Designing a minibinder against a bacterial archease

The target was a bacterial protein containing an archease domain, and the binder was a helical miniprotein of 70 residues.

Target sequence: MTIKKPRYELLDHTADMGMAVNSSGLQELFKQAAAAMLDIILENPPKGKGRKIRVSLEGADLTDLMVRWLGEILYMLQGDGLVVTDIEFEHLTSVSLRAVAQTVPFKPGIHIIRHEIKAVTYHQSLVSQDGTGWKTKIIFDM

Starting binder: DEARRIRRALVELKDLVYNPIIDRYRDRLRALKASGSPEDREAYEALRKEKRAFMQGYYAFVAAVREAIQ

The site considered here comprised the target's helical residues Leu77 to Asp80, loop residues near Ala15 and from Phe106 to Glu116, and the strand residues Lys118 and Asp141. All structures and binding effects described here were computed, and none was measured. Each candidate was made by replacing binder residues in the best design so far, initially the starting binder, which had no reliable predicted placement on the target.

Candidate 1. The model suggested that Arg26→Ile in the first helix, together with Met55→Lys in the second, left affinity lower than before. The binder could not be placed with confidence before or after, so contacts offered no explanation. The pair was dropped.

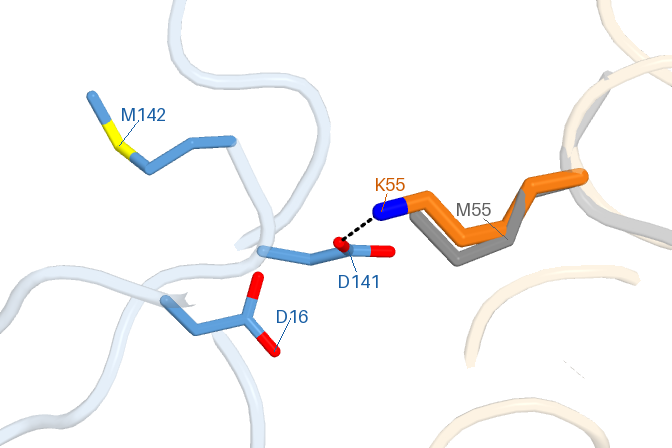
Met55→Lys near target Asp16, Asp141 and Met142, with the old binder overlaid on the new pose; in close-ups the old side chain is gray, the new one orange and target residues blue. These views use one predicted model apiece and draw its polar contacts as dashes; the text counts only contacts that most of the models share.

Candidate 2. For the Lys14→Arg variant, changed in the first helix, predicted binding deteriorated. The positive charge was conserved, but the placement remained too uncertain to show why the swap mattered. Lys14 stayed.

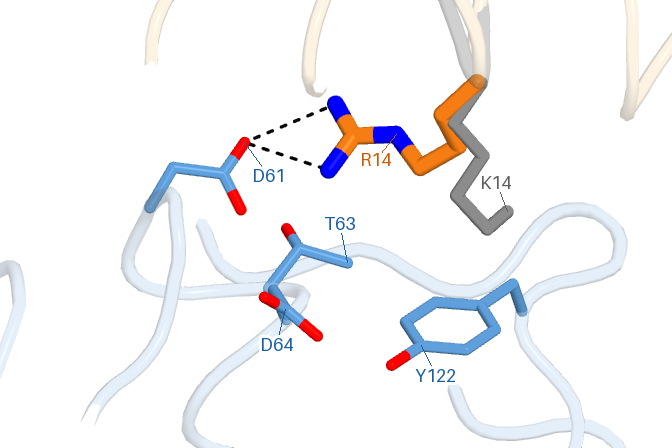
Lys14→Arg near target Asp61, Thr63, Asp64 and Tyr122, with the old binder overlaid on the new pose.

Candidate 3. Put simply, Arg66→Lys in the second helix made the binder stick less tightly in the prediction. Lysine offers fewer hydrogen-bond donors than arginine, but without a dependable pose no particular contact could be blamed. Arg66 stayed.

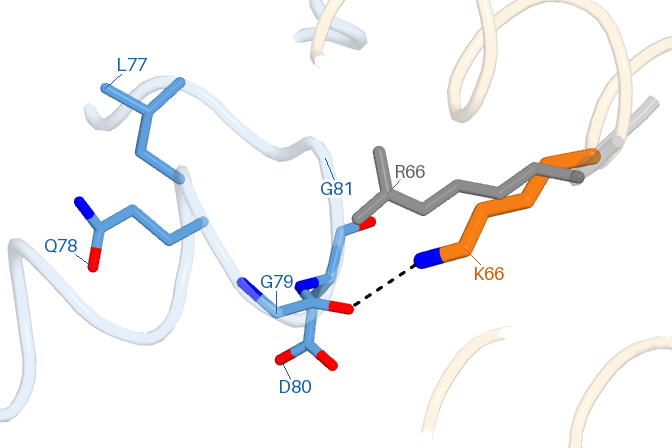
Arg66→Lys beside target residues Leu77 to Gly81.

Candidate 4. The model suggested that Arg52→Ile, in the second helix, left affinity far higher than before. The binder now had a credible placement, with Ile52 resting against target Ile113. A branched hydrocarbon plausibly suited that nonpolar loop residue better than a long, charged side chain. This became the best design so far.

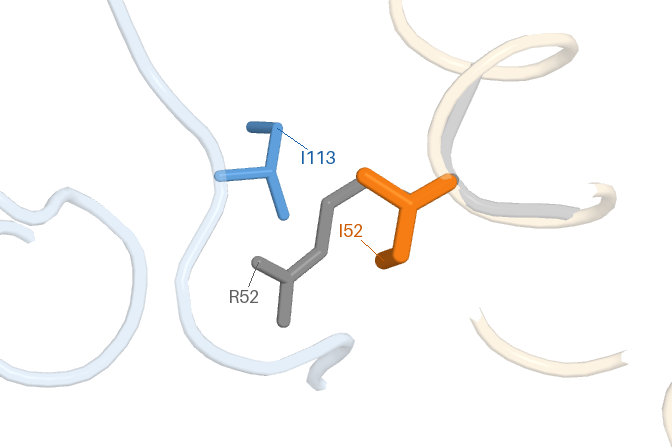
Arg52→Ile near target Ile113, with the old binder overlaid on the new pose.

Candidate 5. For the Gln56→Asn variant, predicted binding improved. The shorter amide in the second helix kept both the packing and the backbone hydrogen bond with target Ile113, while exchanging target Phe106 for Ile112. The binder shifted: Met55 reached target His115 and Ala63 reached target Pro108, while Tyr59 lost its packing against target Leu77 and Gln78. Binder Arg66 traded a salt bridge to target Asp80 for a hydrogen bond to the Gln78 backbone. The shorter reach may have seated the helix better overall. Asn56 was carried forward.

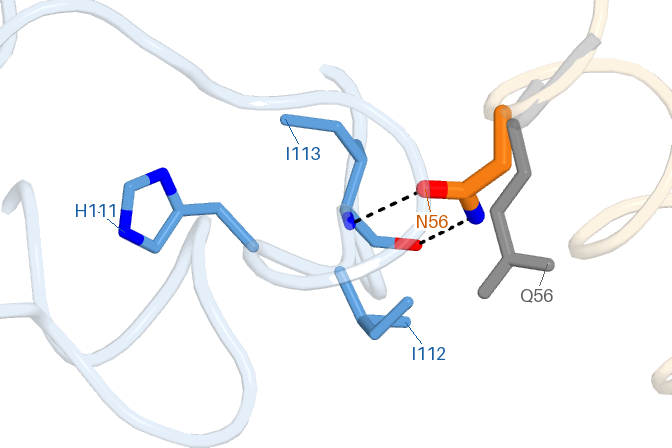
Gln56→Asn near target His111, Ile112 and Ile113, with the old binder overlaid on the new pose.

Candidate 6. In short, Arg26→Glu in the first helix was expected to leave the binder sticking about as before. Arginine had lain near the similarly charged target Lys118 and hydrogen-bonded to the target's Met142 backbone, whereas glutamate found no lasting partner. As the pose moved, binder Arg7 gained a salt bridge to target Glu72 and packing against Gly79 and Asp80, but binder Arg66 lost its bonds to the target's Gln78 and Gly79 backbone. Gains and losses may have cancelled, and Arg26 stayed.

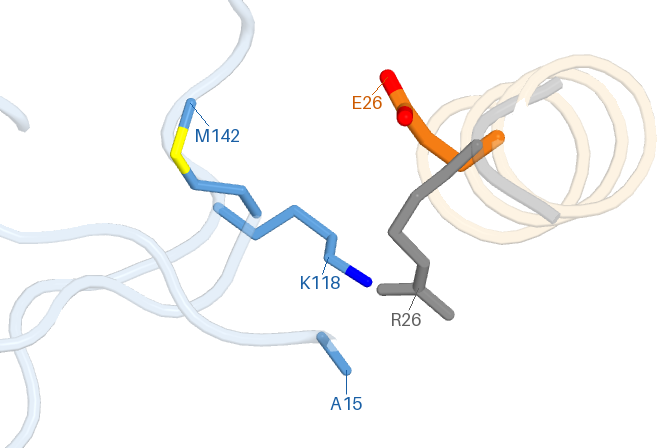
Arg26→Glu near target Ala15, Lys118 and Met142.

Candidate 7. The model suggested that Tyr18→His with Asn56→Arg left affinity far lower than before. Tyr18, in the first helix, had leaned on and hydrogen-bonded to target Glu116, while Asn56 had held target Ile112 and Ile113. Afterwards the binder had no trustworthy placement. A shorter ring at one position or a bulky cation at the other could have been responsible, and both were discarded.

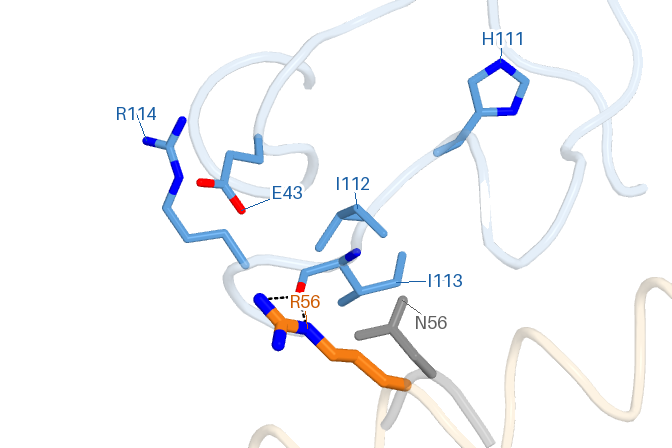
Asn56→Arg near target Glu43 and His111 to Arg114.

Candidate 8. For the variant combining Arg30→Leu and Met55→Val, predicted binding improved. In the first helix, Arg30 had only grazed target Ala15, whereas leucine nestled against it, a natural nonpolar match. Met55 had stretched along target Ile113 to Glu116, and the compact valine kept only Ile113 and Glu116. Binder Lys14 and Tyr59 gained hydrogen bonds to target Gln78, and Tyr59 again met target Leu77. Lys14 gave up a salt bridge to target Glu116, and binder Asn19 and Ile22 lost their packing on target Lys118 and Glu116, respectively. Neither replacement could be credited alone, and both entered the best design so far.

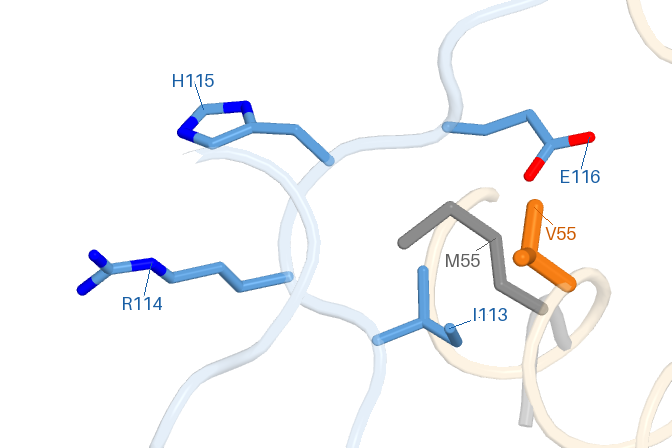
Met55→Val beside target residues Ile113 to Glu116.

Candidate 9. Put simply, Lys14→Arg on this newer background was predicted to leave the binder sticking much as before. Lysine had hydrogen-bonded to target Gln78, while arginine only brushed it. That bond alone therefore seemed dispensable, but arginine offered no advantage and was not kept.

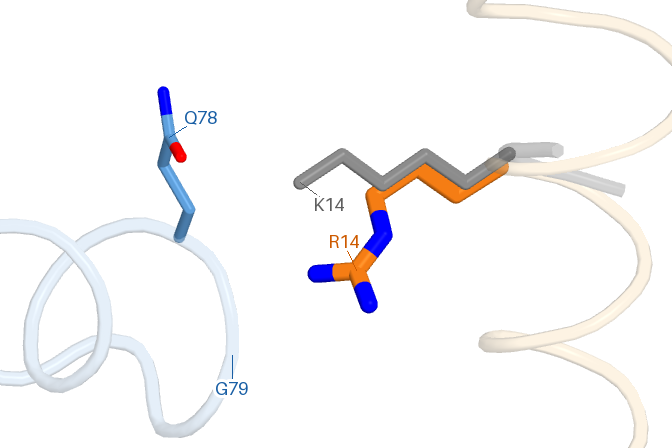
Lys14→Arg near target Gln78 and Gly79.

Candidate 10. The model suggested that Lys14→Arg with Arg48→Ser left affinity about where it was. This time Arg14 both hydrogen-bonded to and packed against target Gln78, while binder Tyr59 lost its bond to that residue, so one link may have compensated for the other. Position 48, in the second helix, had no persistent target contact in either form. Neither replacement was adopted.

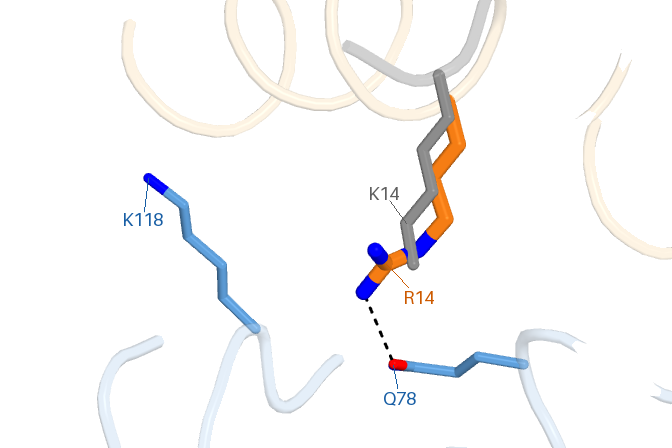
Lys14→Arg near target Gln78 and Lys118.

Candidate 11. For the Ile22→Arg variant, predicted binding deteriorated. Ile22, in the first helix, had no regular partner on the target. Arginine packed against target Glu116 and Lys118, forming a salt bridge with the former but bringing its charge close to the positive latter. Binder Lys14 and Tyr59 both lost their hydrogen bonds to target Gln78, and Tyr18 lost its packing on target Glu116. The new salt bridge apparently did not repay the repulsion and disruption, and Ile22 stayed.

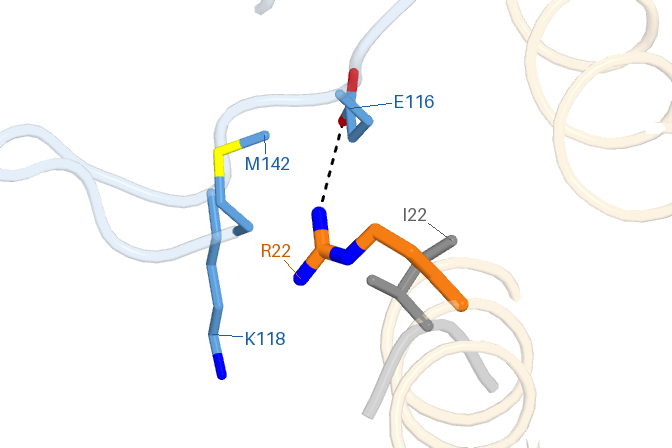
Ile22→Arg near target Glu116, Lys118 and Met142.

Candidate 12. In short, Glu2→Leu was expected to leave the binder sticking about as tightly. At the start of the first helix, neither side chain engaged the target, so the added hydrocarbon presumably had nothing to bury itself against. It was not kept.

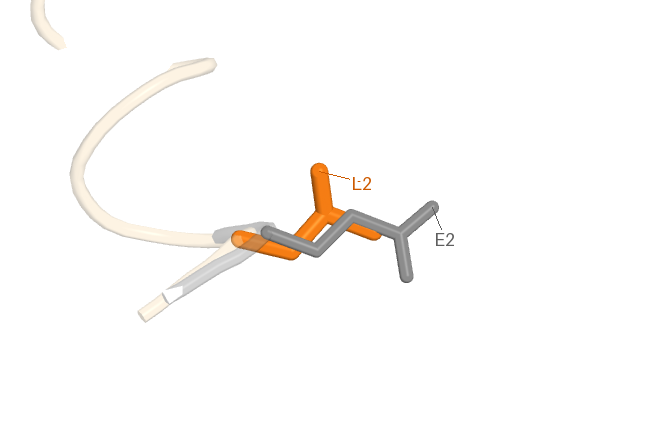
Glu2→Leu, with no target residue close enough to be drawn.

Candidate 13. The model suggested that Lys14→Arg with Ile22→Arg left affinity lower than before. Arg22 again bridged to target Glu116 beside the positive Lys118, and Arg14 did not maintain lysine's link to target Gln78. Binder Arg26 gained a bond to the target's Met142 backbone, but Tyr59 lost its bond to target Gln78, and both Tyr18 and Tyr59 lost packing on target Glu116. The separate replacements in candidates 9 and 11 pointed to Arg22 as the likelier cause. The pair was dropped.

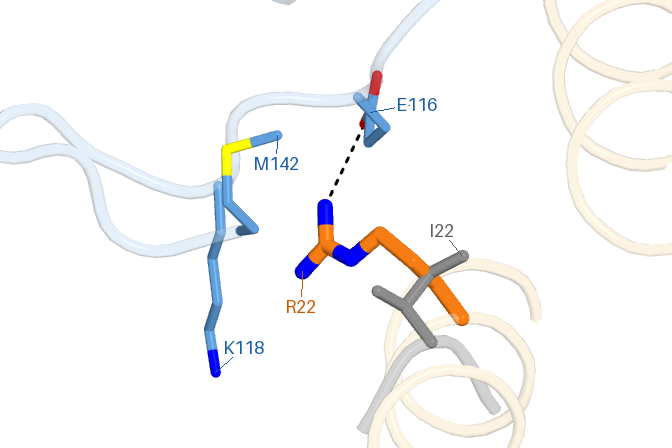
Ile22→Arg, one of the paired replacements, near target Glu116, Lys118 and Met142.

Candidate 14. For the Val11→Ala variant, predicted binding persisted essentially unchanged. Neither side chain at this first-helix position made lasting contact with the target, which probably explained why trimming it mattered little. Val11 stayed.

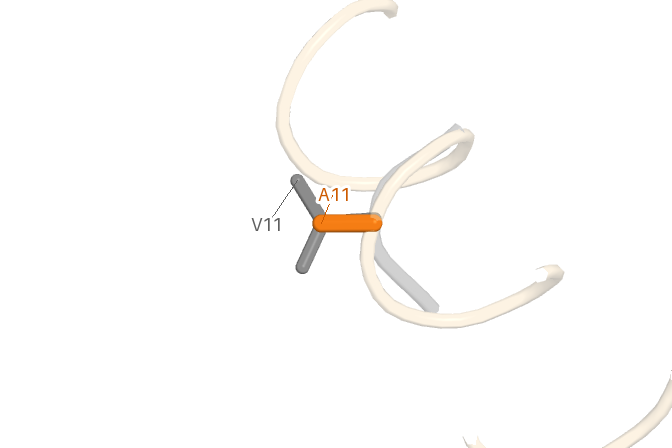
Val11→Ala, with no target residue near enough to be shown.

Candidate 15. Put simply, Arg66→Glu made the binder stick far less tightly in the prediction. Arginine had hydrogen-bonded to the backbone of target Gln78 and Gly79 and lain against Asp80. Glutamate could not donate such bonds and set a negative charge beside that aspartate, a likely source of repulsion. Binder Tyr59 gained packing on target Gln78, while Lys14 lost its bond there. With candidate 3, this implied a preference for arginine beyond its charge alone, and Arg66 was retained.

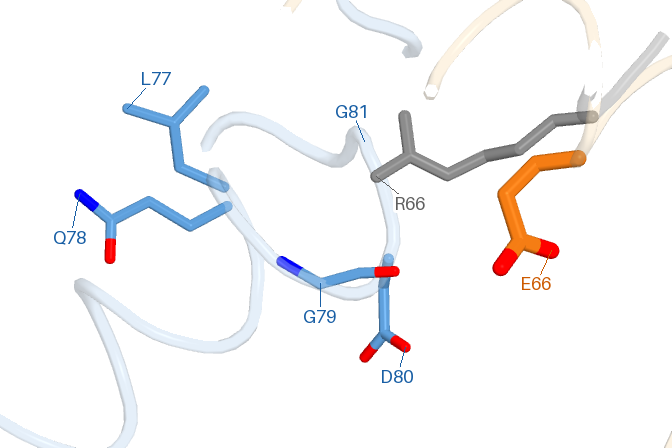
Arg66→Glu beside target residues Leu77 to Gly81.

Candidate 16. The model suggested that Tyr59→Asn left affinity far lower than before. From the second helix, tyrosine had packed against target Leu77, Phe106, Ile113 and Glu116 and hydrogen-bonded to Gln78 and Glu116. With asparagine the binder could no longer be placed reliably. The small amide probably could neither cover that nonpolar surface nor reach the polar partners, and it was discarded.

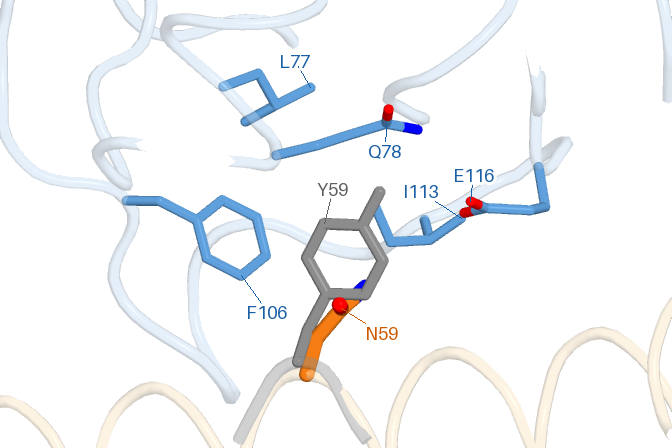
Tyr59→Asn among target Leu77, Gln78, Phe106, Ile113 and Glu116.

Candidate 17. For the Tyr59→Phe variant, predicted binding deteriorated sharply. The ring still packed against target Leu77, Phe106 and Ile113, and now Gln78, but its hydrogen bonds and its contact with target Glu116 were gone. Binder Lys14 merely rested on target Gln78 instead of bonding to it, and Asn19 gained packing on target Lys118. Since phenylalanine lacks only the hydroxyl, that group appeared crucial and a ring alone insufficient. Tyr59 stayed.

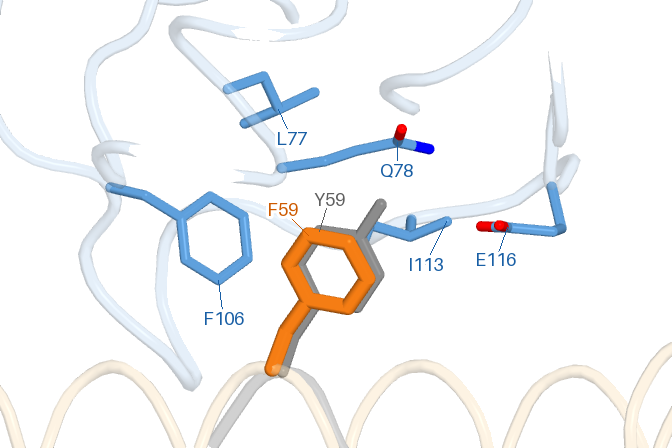
Tyr59→Phe among target Leu77, Gln78, Phe106, Ile113 and Glu116.

Candidate 18. In short, Ile22→Arg with Arg41→Lys was expected to make the binder stick less tightly. Position 41, in the second helix, had no sustained target contact before or after. Arg22 once more sat by target Glu116 and Lys118, attracted to one and presumably repelled by the other. Binder Lys14 and Tyr59 lost their bonds to target Gln78, and Tyr59 its packing on target Glu116. The resemblance to candidate 11 implicated Arg22, and neither replacement was kept.

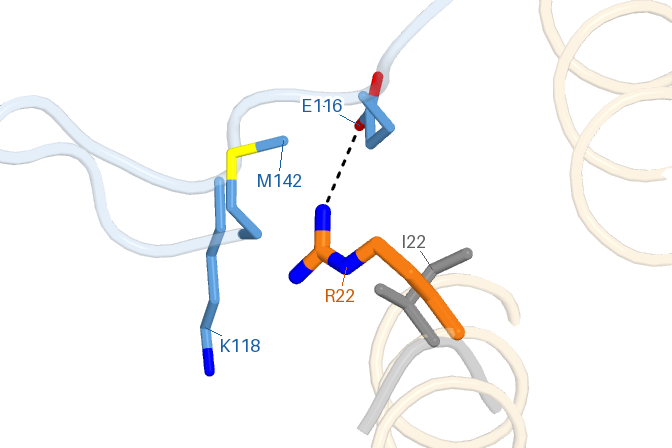
Ile22→Arg, made alongside Arg41→Lys, near target Glu116, Lys118 and Met142.

Candidate 19. The model suggested that Asp23→Glu with Ala60→Lys left affinity far lower than before. Both positions kept their partners: a salt bridge from the first helix to target Lys118, and packing from the second on target Pro108. Binder Lys33, Ile52 and Tyr59 gained contacts with target Thr14, His115 and Pro108, respectively. However, binder Lys14 lost its bond to target Gln78, Tyr18 its packing on target Glu116, and Tyr59 its packing on target Leu77. The longer side chains may have disturbed the fit, but the contacts did not clearly explain so large a drop or single out either replacement. Both were discarded.

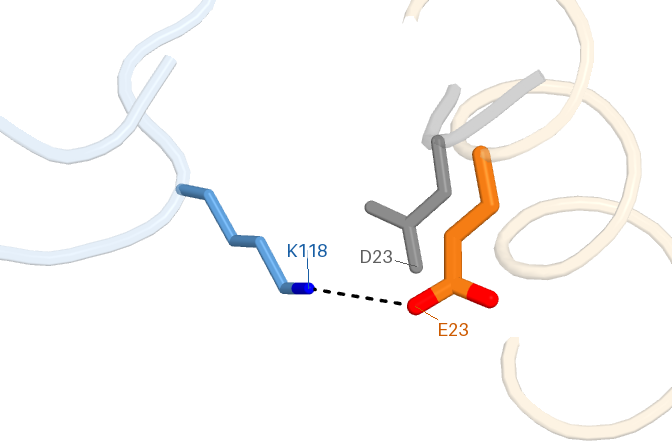
Asp23→Glu beside target Lys118.

The best design overall was candidate 8, carrying Arg30→Leu, Arg52→Ile, Met55→Val and Gln56→Asn. It had a confidently modelled interface and was predicted to bind far better than the starting binder.

Final binder: DEARRIRRALVELKDLVYNPIIDRYRDRLLALKASGSPEDREAYEALRKEKIAFVNGYYAFVAAVREAIQ

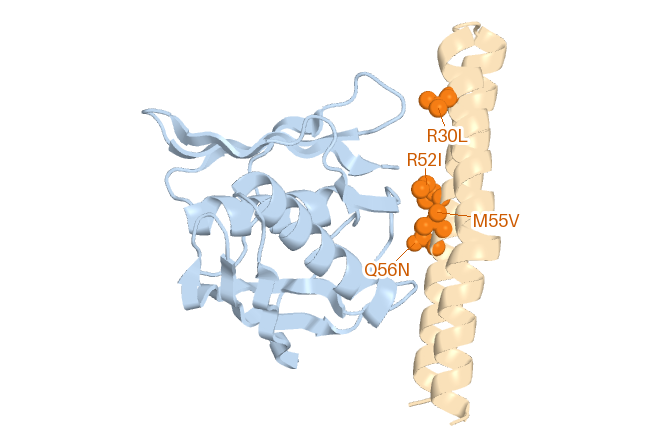
The whole final complex, with the target pale blue, the binder pale orange and the side chains that differ from the start as orange spheres.

For this target, the predictions favored a tyrosine at binder position 59, with its ring against target Leu77, Phe106 and Ile113 and its hydroxyl bonding to Gln78 and Glu116. They also favored arginine at 66, bonding to the target's Gln78 and Gly79 backbone, and a short amide at 56 for the target's Ile113 backbone. Isoleucine was preferred to arginine at 52, although it was not a steady contact in the final complex. Leucine at 30, on target Ala15, and valine at 55, on target Ile113 and Glu116, were supported only as a pair.

Less firmly established were the binder's alanines at 60 and 63 against target Pro108, Tyr18 at target Glu116 and Asp23 at target Lys118. Binder Lys14 bonded to target Gln78 and Arg26 formed a salt bridge with target Asp141, but both positions tolerated a replacement. Changes at binder positions 2, 11 and 48 brought no predicted benefit. The predictions argued against removing the ring or hydroxyl at 59, placing an acid at 66 beside target Asp80, and adding arginine at 22, where a new salt bridge came with a neighboring positive charge and the loss of existing hydrogen bonds.